# Editing a minibinder against ClpS

The target was the ATP-dependent Clp protease adapter protein ClpS from Prevotellaceae, and the binder was a 76-residue minibinder. All structures and binding effects described here were computed, and none was measured in an experiment.

Target sequence, possibly one domain of the protein: MAKVNEKVKDKINQKISEPRKYKILMYNDEVTTMDFVVHLLMHVFNKNKAVAYELMMTIHQKGSALVGVYSYDVAQTKMEQAKEIIAHSGFPLVIKCLIDK

Starting design: SRASAARLFGSSGGRFFRIESAEQFYQLMLVILNEIRDDPEGQERILAAFRRYAAKDPEMKKAFDEVEAIVRRAAQ

Modelled complex:
Amino acid sequence: MAKVNEKVKDKINQKISEPRKYKILMYNDEVTTMDFVVHLLMHVFNKNKAVAYELMMTIHQKGSALVGVYSYDVAQTKMEQAKEIIAHSGFPLVIKCLIDK
Amino acid sequence: SRASAARLFGSSGGRFFRIESAEQFYQLMLVILNEIRDDPEGQERILAAFRRYAAKDPEMKKAFDEVEAIVRRAAQ
Repeated sequence: MAKVNEKVKDKINQKISEPRKYKILMYNDEVTTMDFVVHLLMHVFNKNKAVAYELMMTIHQKGSALVGVYSYDVAQTKMEQAKEIIAHSGFPLVIKCLIDK
Repeated sequence: SRASAARLFGSSGGRFFRIESAEQFYQLMLVILNEIRDDPEGQERILAAFRRYAAKDPEMKKAFDEVEAIVRRAAQ
């Protein structure tokens, strides 16, 4: 087992042990209903009702809010679930998934 | 009253709520606080968000102060 192989393994293990996180943002609009936003936040993003209402007020006041920070696989799953629900509703609600520094 | 709030926001479909007046804000706050009436810590959380929203509009702030007083009295 060469020293070079051990150094490569250490770098791979370091990258595996420091997984990148992703943030999901939700944006304000003037069409999507309050009940739809609360429902989505509770059932896809696992917020309790009080937190969902707080996020809704933040979105309205600031134009957007952080919904959550997740691992890549979880963020992708939540984005897919939320986008499907949004598409079926016909509402123009926008969500984005970005790298969390 | 709760019935008055329902009439103000009855068939609101199609809007990511719009607050066009202090009266609408007053009624919206009461509706939301009633929806979480069994969660006192949640009510305090949402009151902080309402306070921030209202901070720069004197009519909204007056509406908020009235609602906060109602919540405090009910907690006694």

The starting design met ClpS with a loop and two helices. (Target residues are labelled as such throughout; all others belong to the binder.) In the loop, Phe16 nestled among target residues including Thr32, Val37, Met56 and Ile59. Phe17 and Ile19 touched target His60, and Arg18 formed a salt bridge with target Glu30.

On helix 1, Leu28 met target Met34, Ile32 and Ile36 lay against target Tyr53, and Glu35 paired with target Lys49. On helix 2, Arg45 paired with target Glu54, Ile46 touched target Tyr53 and Glu54, and Phe50 rested on target Met57. The binder's own Tyr53 lay against target Met57, His60 and Gln61.

1. The mutant carrying Gly14→Thr, Phe16→Glu, Phe17→Gln and Ile32→Phe had a looser predicted grip than the starting design. The three edited loop residues made no lasting contact, and the binder shifted, although Phe32 reached target Met56 as well as target Tyr53. Taking two aromatic rings off a partly hydrophobic surface was a plausible cost, but the four effects could not be separated. The starting sequence remained the working design.

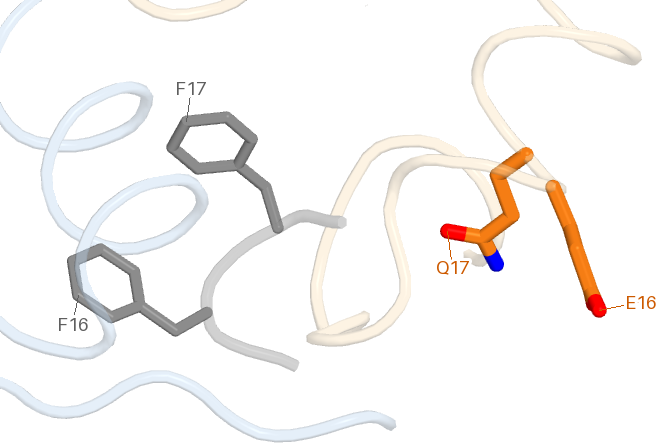
Phe17→Gln and Phe16→Glu, with the old binder laid onto the new pose, old side chains gray and new ones orange; target residues, blue in close-ups, are too distant to appear here. These views use one predicted model apiece and draw its polar contacts as dashes; only those that persist from model to model count as bonds in the text.

2. Glu35→Asp, on helix 1, seemed to enhance predicted affinity. The shorter side chain kept the salt bridge to target Lys49 and the contact with target Tyr53, while adding packing against that lysine and a hydrogen bond to that tyrosine. Ile36 lost touch with target Ala50. Removing one methylene apparently placed the same charge where it could serve both partners. Asp35 entered the working design.

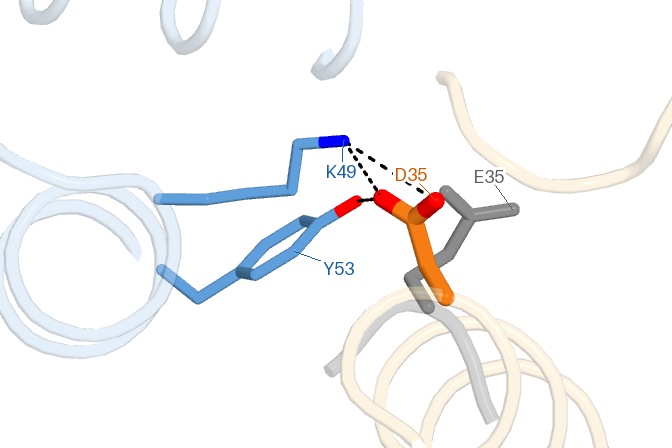
Glu35→Asp with target Lys49 and Tyr53.

3. Built from the working design, the mutant with Phe17→Val, Ile19→Met, Ile46→Thr and Phe50→Tyr was predicted to be much the weaker binder. It could not be placed reliably on the target, so its contacts were unknown. Beforehand, Phe17 had settled against target Thr32, Val37, Ile59 and His60, while Ile46 and Phe50 covered target Tyr53 and Met57. Smaller or more polar replacements may have undermined that packing. The edits were dropped.

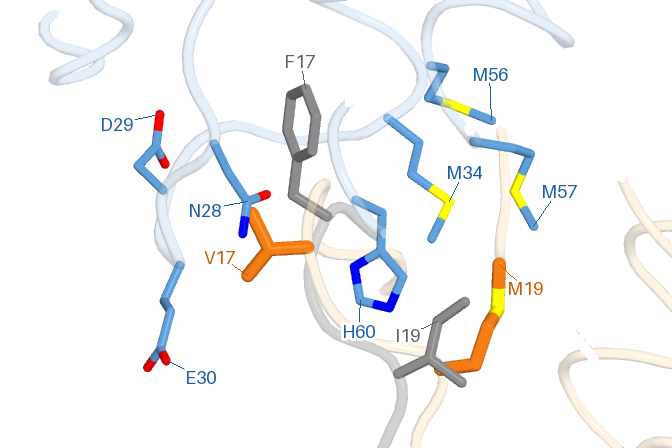
Phe17→Val and Ile19→Met with target residues including Met34, Met56, Met57 and His60.

4. With Ala3→Gly, Phe16→Gly, Phe17→Asn and Ile46→Leu, the mutant probably bound more strongly, according to the model. Position 16 gave up a backbone hydrogen bond to target His60. Asn17, however, hydrogen-bonded to target Asn28 and the backbone of target Asp29 and Thr32, which a phenyl ring cannot do. On helix 2, Leu46 added target Ala50 to the contacts isoleucine had made. Position 3 stayed out of the interface. Either the polar network or the wider packing could have helped, and all four edits were carried forward.

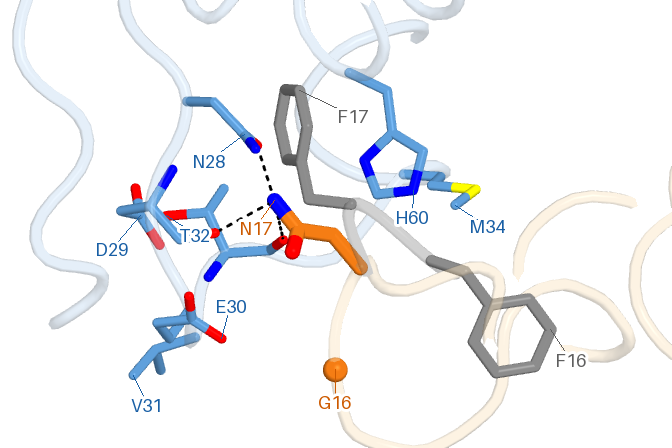
Phe17→Asn and Phe16→Gly with target residues including Asn28, Asp29, Thr32 and His60.

5. The modelled grip of the Gly16→Ser and Phe50→Tyr mutant was far looser than the working design's. Ser16 grazed target Met34 instead of target Val31 through Thr33, and Tyr50 still rested on target Met57. Elsewhere, contacts with target Thr33, Ala50 and Val51 were lost. Glycine's flexibility may have mattered, or a hydroxyl may have suited the methionine surface poorly, but the contacts did not clearly explain so large a drop. Neither edit was kept.

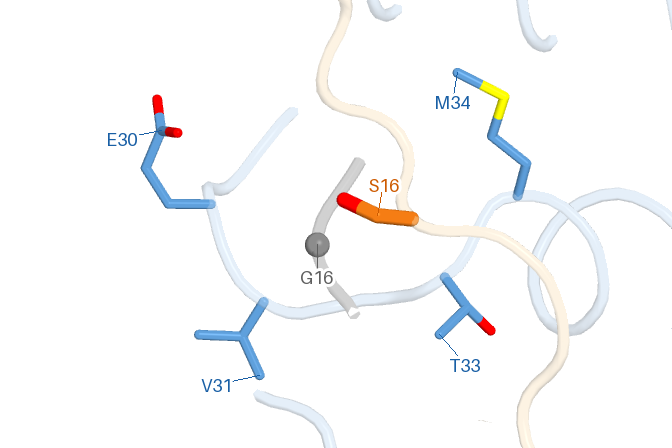
Gly16→Ser with target Glu30, Val31, Thr33 and Met34.

6. Leu28→Phe, on helix 1, seemed to diminish computed affinity sharply. Leucine had touched target Met34, and the ring reached target Met56 and Met57 too. Yet Asn17 lost target Thr33, Arg45 lost target Val51, and Leu46 lost target Ala50. Aromatic rings often pack well on methionine, but here the bulk may have disturbed the fit elsewhere. Leu28 stayed.

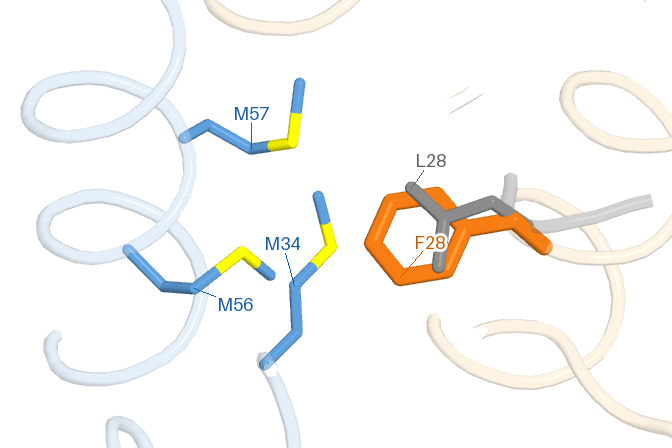
Leu28→Phe with target Met34, Met56 and Met57.

7. Adding Ile19→Leu and Arg45→Tyr to the working design gave a far weaker predicted binder. Loop residue 19 left target Met34 and only brushed target His60. Tyr45 preserved arginine's packing but replaced its salt bridge to target Glu54 with a hydrogen bond. The binder shifted, and Arg52 lost its backbone hydrogen bond to target Gln61. Losing either the charge pair or the methionine contact could have hurt, and both edits were discarded.

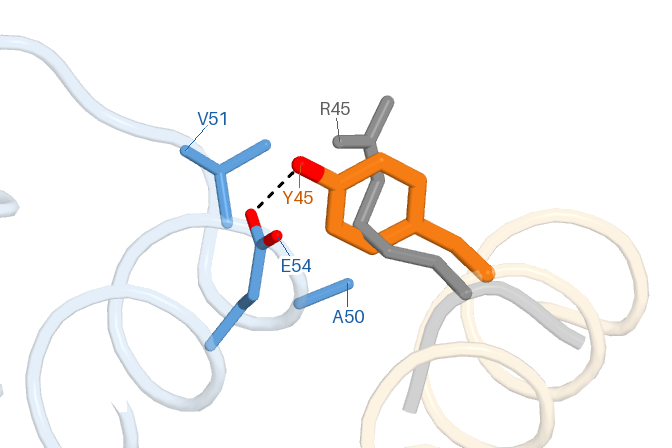
Arg45→Tyr with target Ala50, Val51 and Glu54.

8. The Phe9→Tyr and Phe25→Ser mutant was expected to bind much less strongly. Phe9, in the loop, had lain against target Asp35, Val38 and Tyr53, whereas tyrosine only skimmed target Met34 and Asp35. On helix 1, position 25 lost its faint contact with target Met57, and the binder moved. The added hydroxyl may have displaced the ring, or serine may have weakened the binder's own fold. The working design was unchanged.

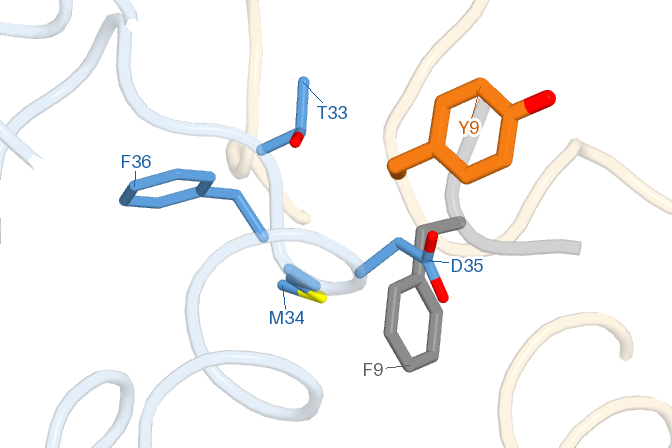
Phe9→Tyr with target Thr33, Met34, Asp35 and Phe36, the old binder laid onto the new pose.

9. With Gly16→Phe and Leu46→Ile, both returns to starting residues, the predicted grip was looser. Phe16 regained most of its original packing and its backbone hydrogen bond to target Thr32, but Asn17 lost its bonds to the backbone of target Asp29 and Thr32. This suggested that the neighbors competed for one site. Ile46 also fell short of target Ala50, so neither edit could be blamed alone, and neither was kept.

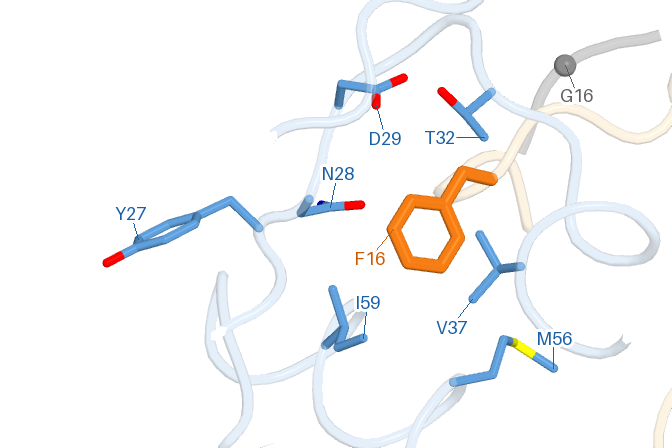
Gly16→Phe with target residues including Thr32, Val37, Met56 and Ile59, the old binder laid onto the new pose.

10. Arg15→Gln with Leu46→Tyr seemed to cut predicted affinity greatly. No dependable bound arrangement emerged. Arg15, in the loop, had made no stable contact, whereas Leu46 had fitted against target Ala50, Tyr53 and Glu54. Crowding by the larger tyrosine was therefore a reasonable guess. The mutant was set aside.

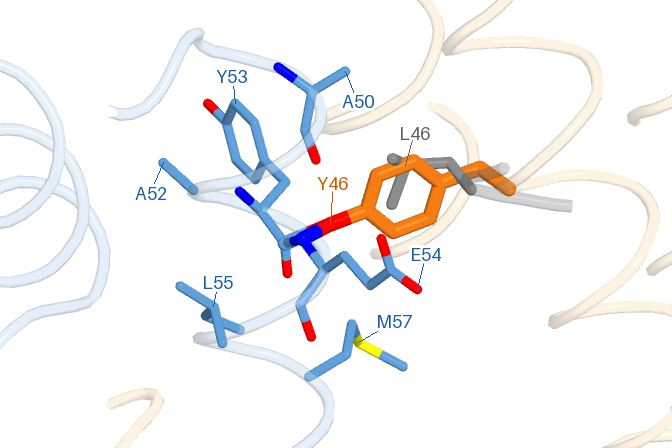
Leu46→Tyr with target residues including Ala50, Tyr53 and Glu54.

11. Made from the working design, the Ile32→Val and Asp35→Glu mutant was by far the weaker binder in the model. On helix 1, Val32 still touched target Tyr53. Glu35 kept the hydrogen bond to that tyrosine but lost its packing and the salt bridge to target Lys49. Ile36, Leu46 and Arg52 also lost contacts. This agreed with the earlier preference for aspartate, although the smaller valine may have contributed. Both edits were rejected.

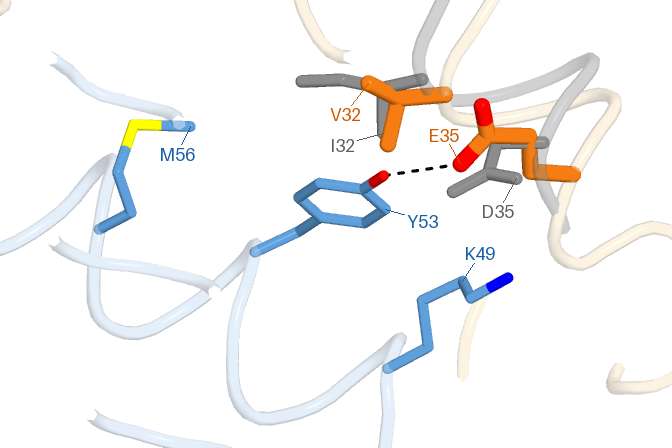
Asp35→Glu and Ile32→Val with target Lys49, Tyr53 and Met56.

12. The mutant combining Leu8→Met, Arg18→Met, Leu46→Lys and Arg52→Gln probably bound far less strongly, by the prediction. Position 8 left target Tyr53, and the arginines' salt bridges to target Glu30 and Glu54 vanished. Lys46 made its own bridge to target Glu54 but abandoned target Ala50 and Tyr53, and the binder adopted a different pose. The new charge pair apparently could not offset the losses, and nothing was retained.

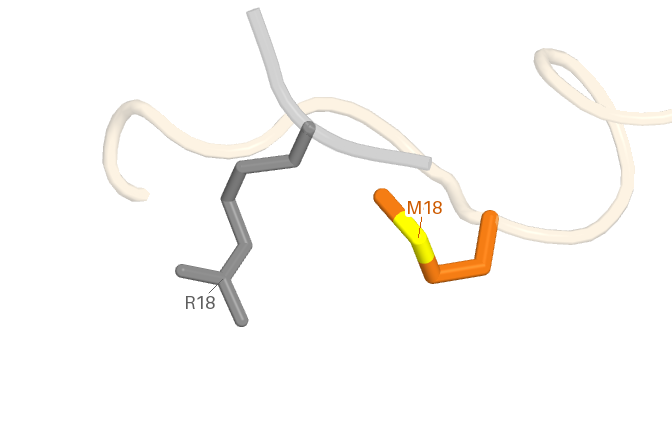
Arg18→Met, with the old binder laid onto the new pose and no target residue near enough to draw.

13. The Asn17→Ser and Arg45→Ile mutant's computed grip was looser than the working design's. Serine made only glancing contacts and none of asparagine's hydrogen bonds, perhaps because it was too short. Ile45 still touched target Glu54 but could not pair with its charge, and no longer reached target Ala50 or Val51. Either loss could have mattered, and Asn17 and Arg45 stayed.

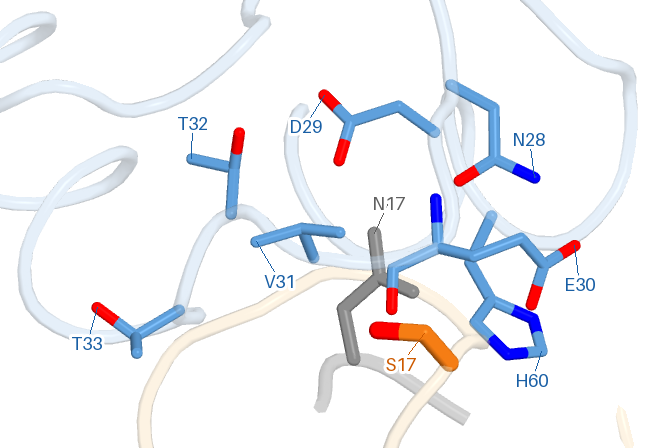
Asn17→Ser with target Asn28 through Thr33 and target His60.

14. Together, Leu8→Phe, Asn17→Phe, Leu46→Ile and Arg51→Lys seemed to lower modelled affinity steeply. Phe17 lay against target Met56, Met57 and His60, without asparagine's hydrogen bonds to the target loop. Position 8 lost target Tyr53, position 46 lost target Ala50, and Ile19 left target Met34. Position 51 had no lasting contact either way. The ring's packing appeared a poor exchange for these combined losses, and the edits were dropped.

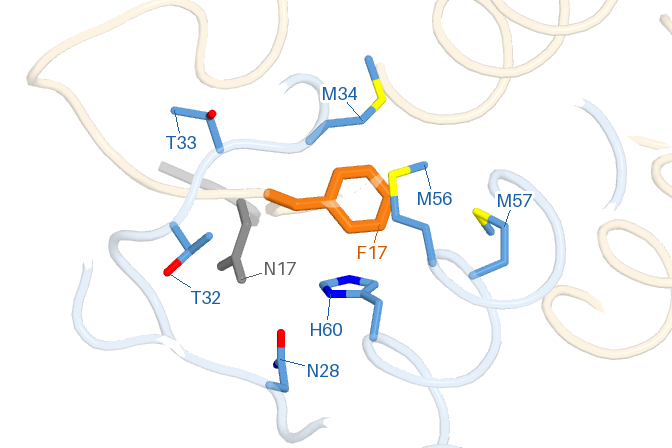
Asn17→Phe with target residues including Thr32, Met56, Met57 and His60.

15. Introducing Arg18→Glu and Ile19→Met into the working design's loop produced a much weaker predicted binder. Reversing the charge removed the salt bridge to target Glu30 and may have introduced repulsion. Met19 reached beyond target Met34 to target Met57 and His60, but Asn17 lost hydrogen bonds to target Thr32 and His60, suggesting a less well seated loop. Neither edit was kept.

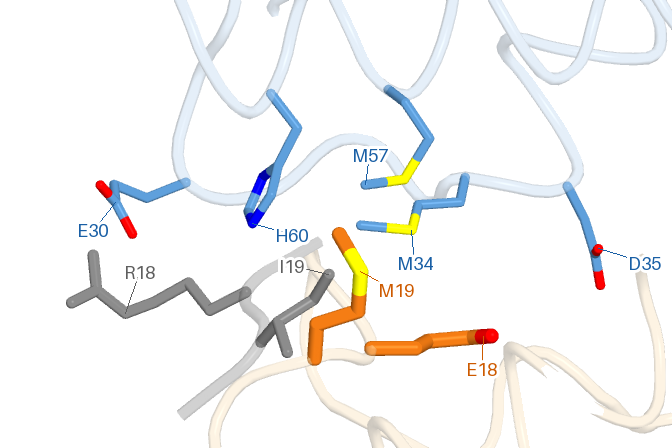
Ile19→Met and Arg18→Glu with target residues including Glu30, Met34, Met57 and His60.

16. The mutant with Phe25→Leu, Asp35→Leu, Leu46→Val and Ala49→Ser was expected to bind far less strongly. Its position on the target was too uncertain to assign contacts. Phe25 and Ala49 had only grazed the surface. Leu35 could not supply aspartate's polar bonds to target Lys49 and Tyr53, and Val46 had less reach than leucine, making these two plausible causes. The working design stood.

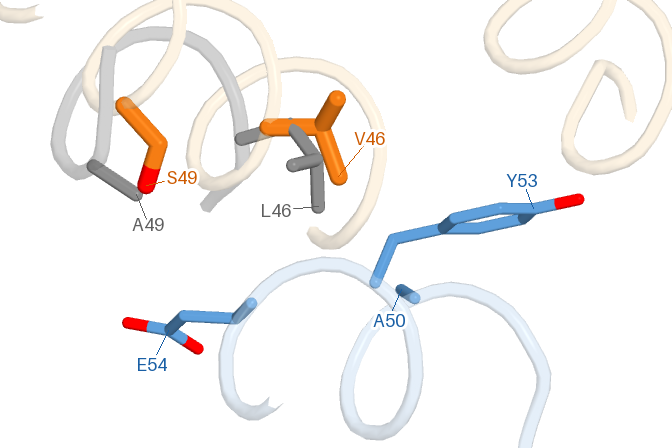
Leu46→Val and Ala49→Ser with target Ala50, Tyr53 and Glu54.

17. The predicted grip of the Ala5→Leu and Tyr26→Lys mutant was tighter than before. Where alanine had made no lasting contact, Leu5 lay against target Met34 and Asp35, and the backbones of Ser4, Leu5 and Ala6 hydrogen-bonded to target Asp35. Leu28 gained target Met57, while Asn17 lost target Thr33. Leucine plausibly anchored the amino-terminal loop. Position 26, on helix 1, stayed off the target, though an indirect effect remained possible. Both edits were kept.

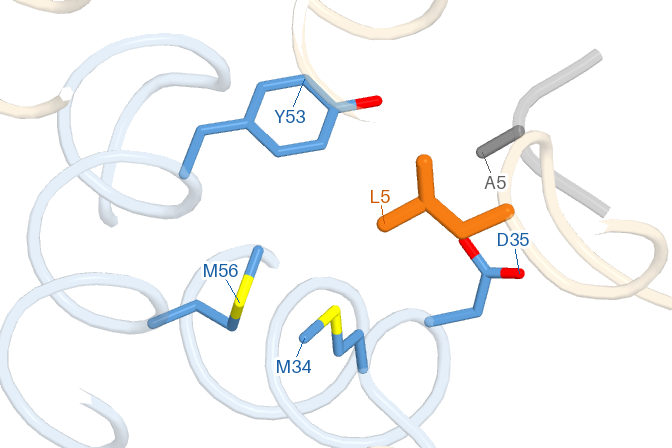
Ala5→Leu with target Met34, Asp35, Tyr53 and Met56, the old binder laid onto the new pose.

Mutant 17 was the best design overall, with a confidently modelled interface and far better predicted binding than the start. It carried Ala3→Gly, Ala5→Leu, Phe16→Gly, Phe17→Asn, Tyr26→Lys, Glu35→Asp and Ile46→Leu.

Final design: SRGSLARLFGSSGGRGNRIESAEQFKQLMLVILNDIRDDPEGQERLLAAFRRYAAKDPEMKKAFDEVEAIVRRAAQ

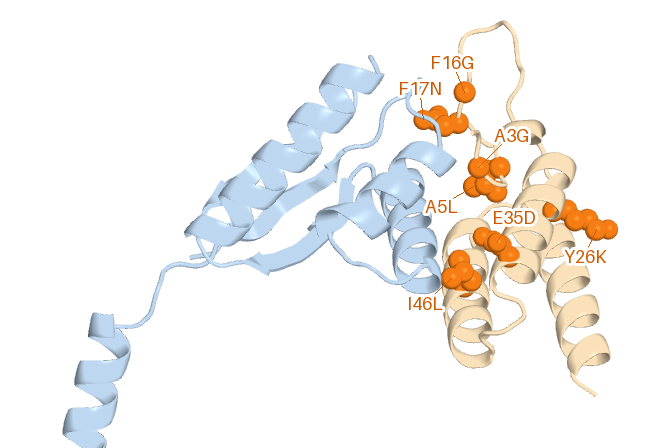
The final complex, with the target pale blue, the binder pale orange and side chains that differ from the start as orange spheres.

Against this target, the predictions favored closely fitted hydrophobic side chains flanked by complementary charges. Ile32, Ile36 and Leu46 covered target Tyr53, while Leu28, Phe50 and binder Tyr53 covered target Met57. Beside them, a short acidic residue at position 35 paired with target Lys49, and arginines at 45 and 52 paired with target Glu54. In the loop, the favored combination had glycine at 16, asparagine at 17 to bond with the target backbone, and hydrophobic residues at 5, 9 and 19 around target Met34.

The predictions disfavored an aromatic ring at 28 and the longer glutamate at 35, the only two positions tested alone. With less certainty, because the edits came in groups, they argued against adding hydroxyls to Phe9 or Phe50, replacing Gly16, Asn17 or Leu46, and removing the positive charges at 18, 45 or 52. Extra packing at one position tended to be disfavored when established contacts were lost in exchange.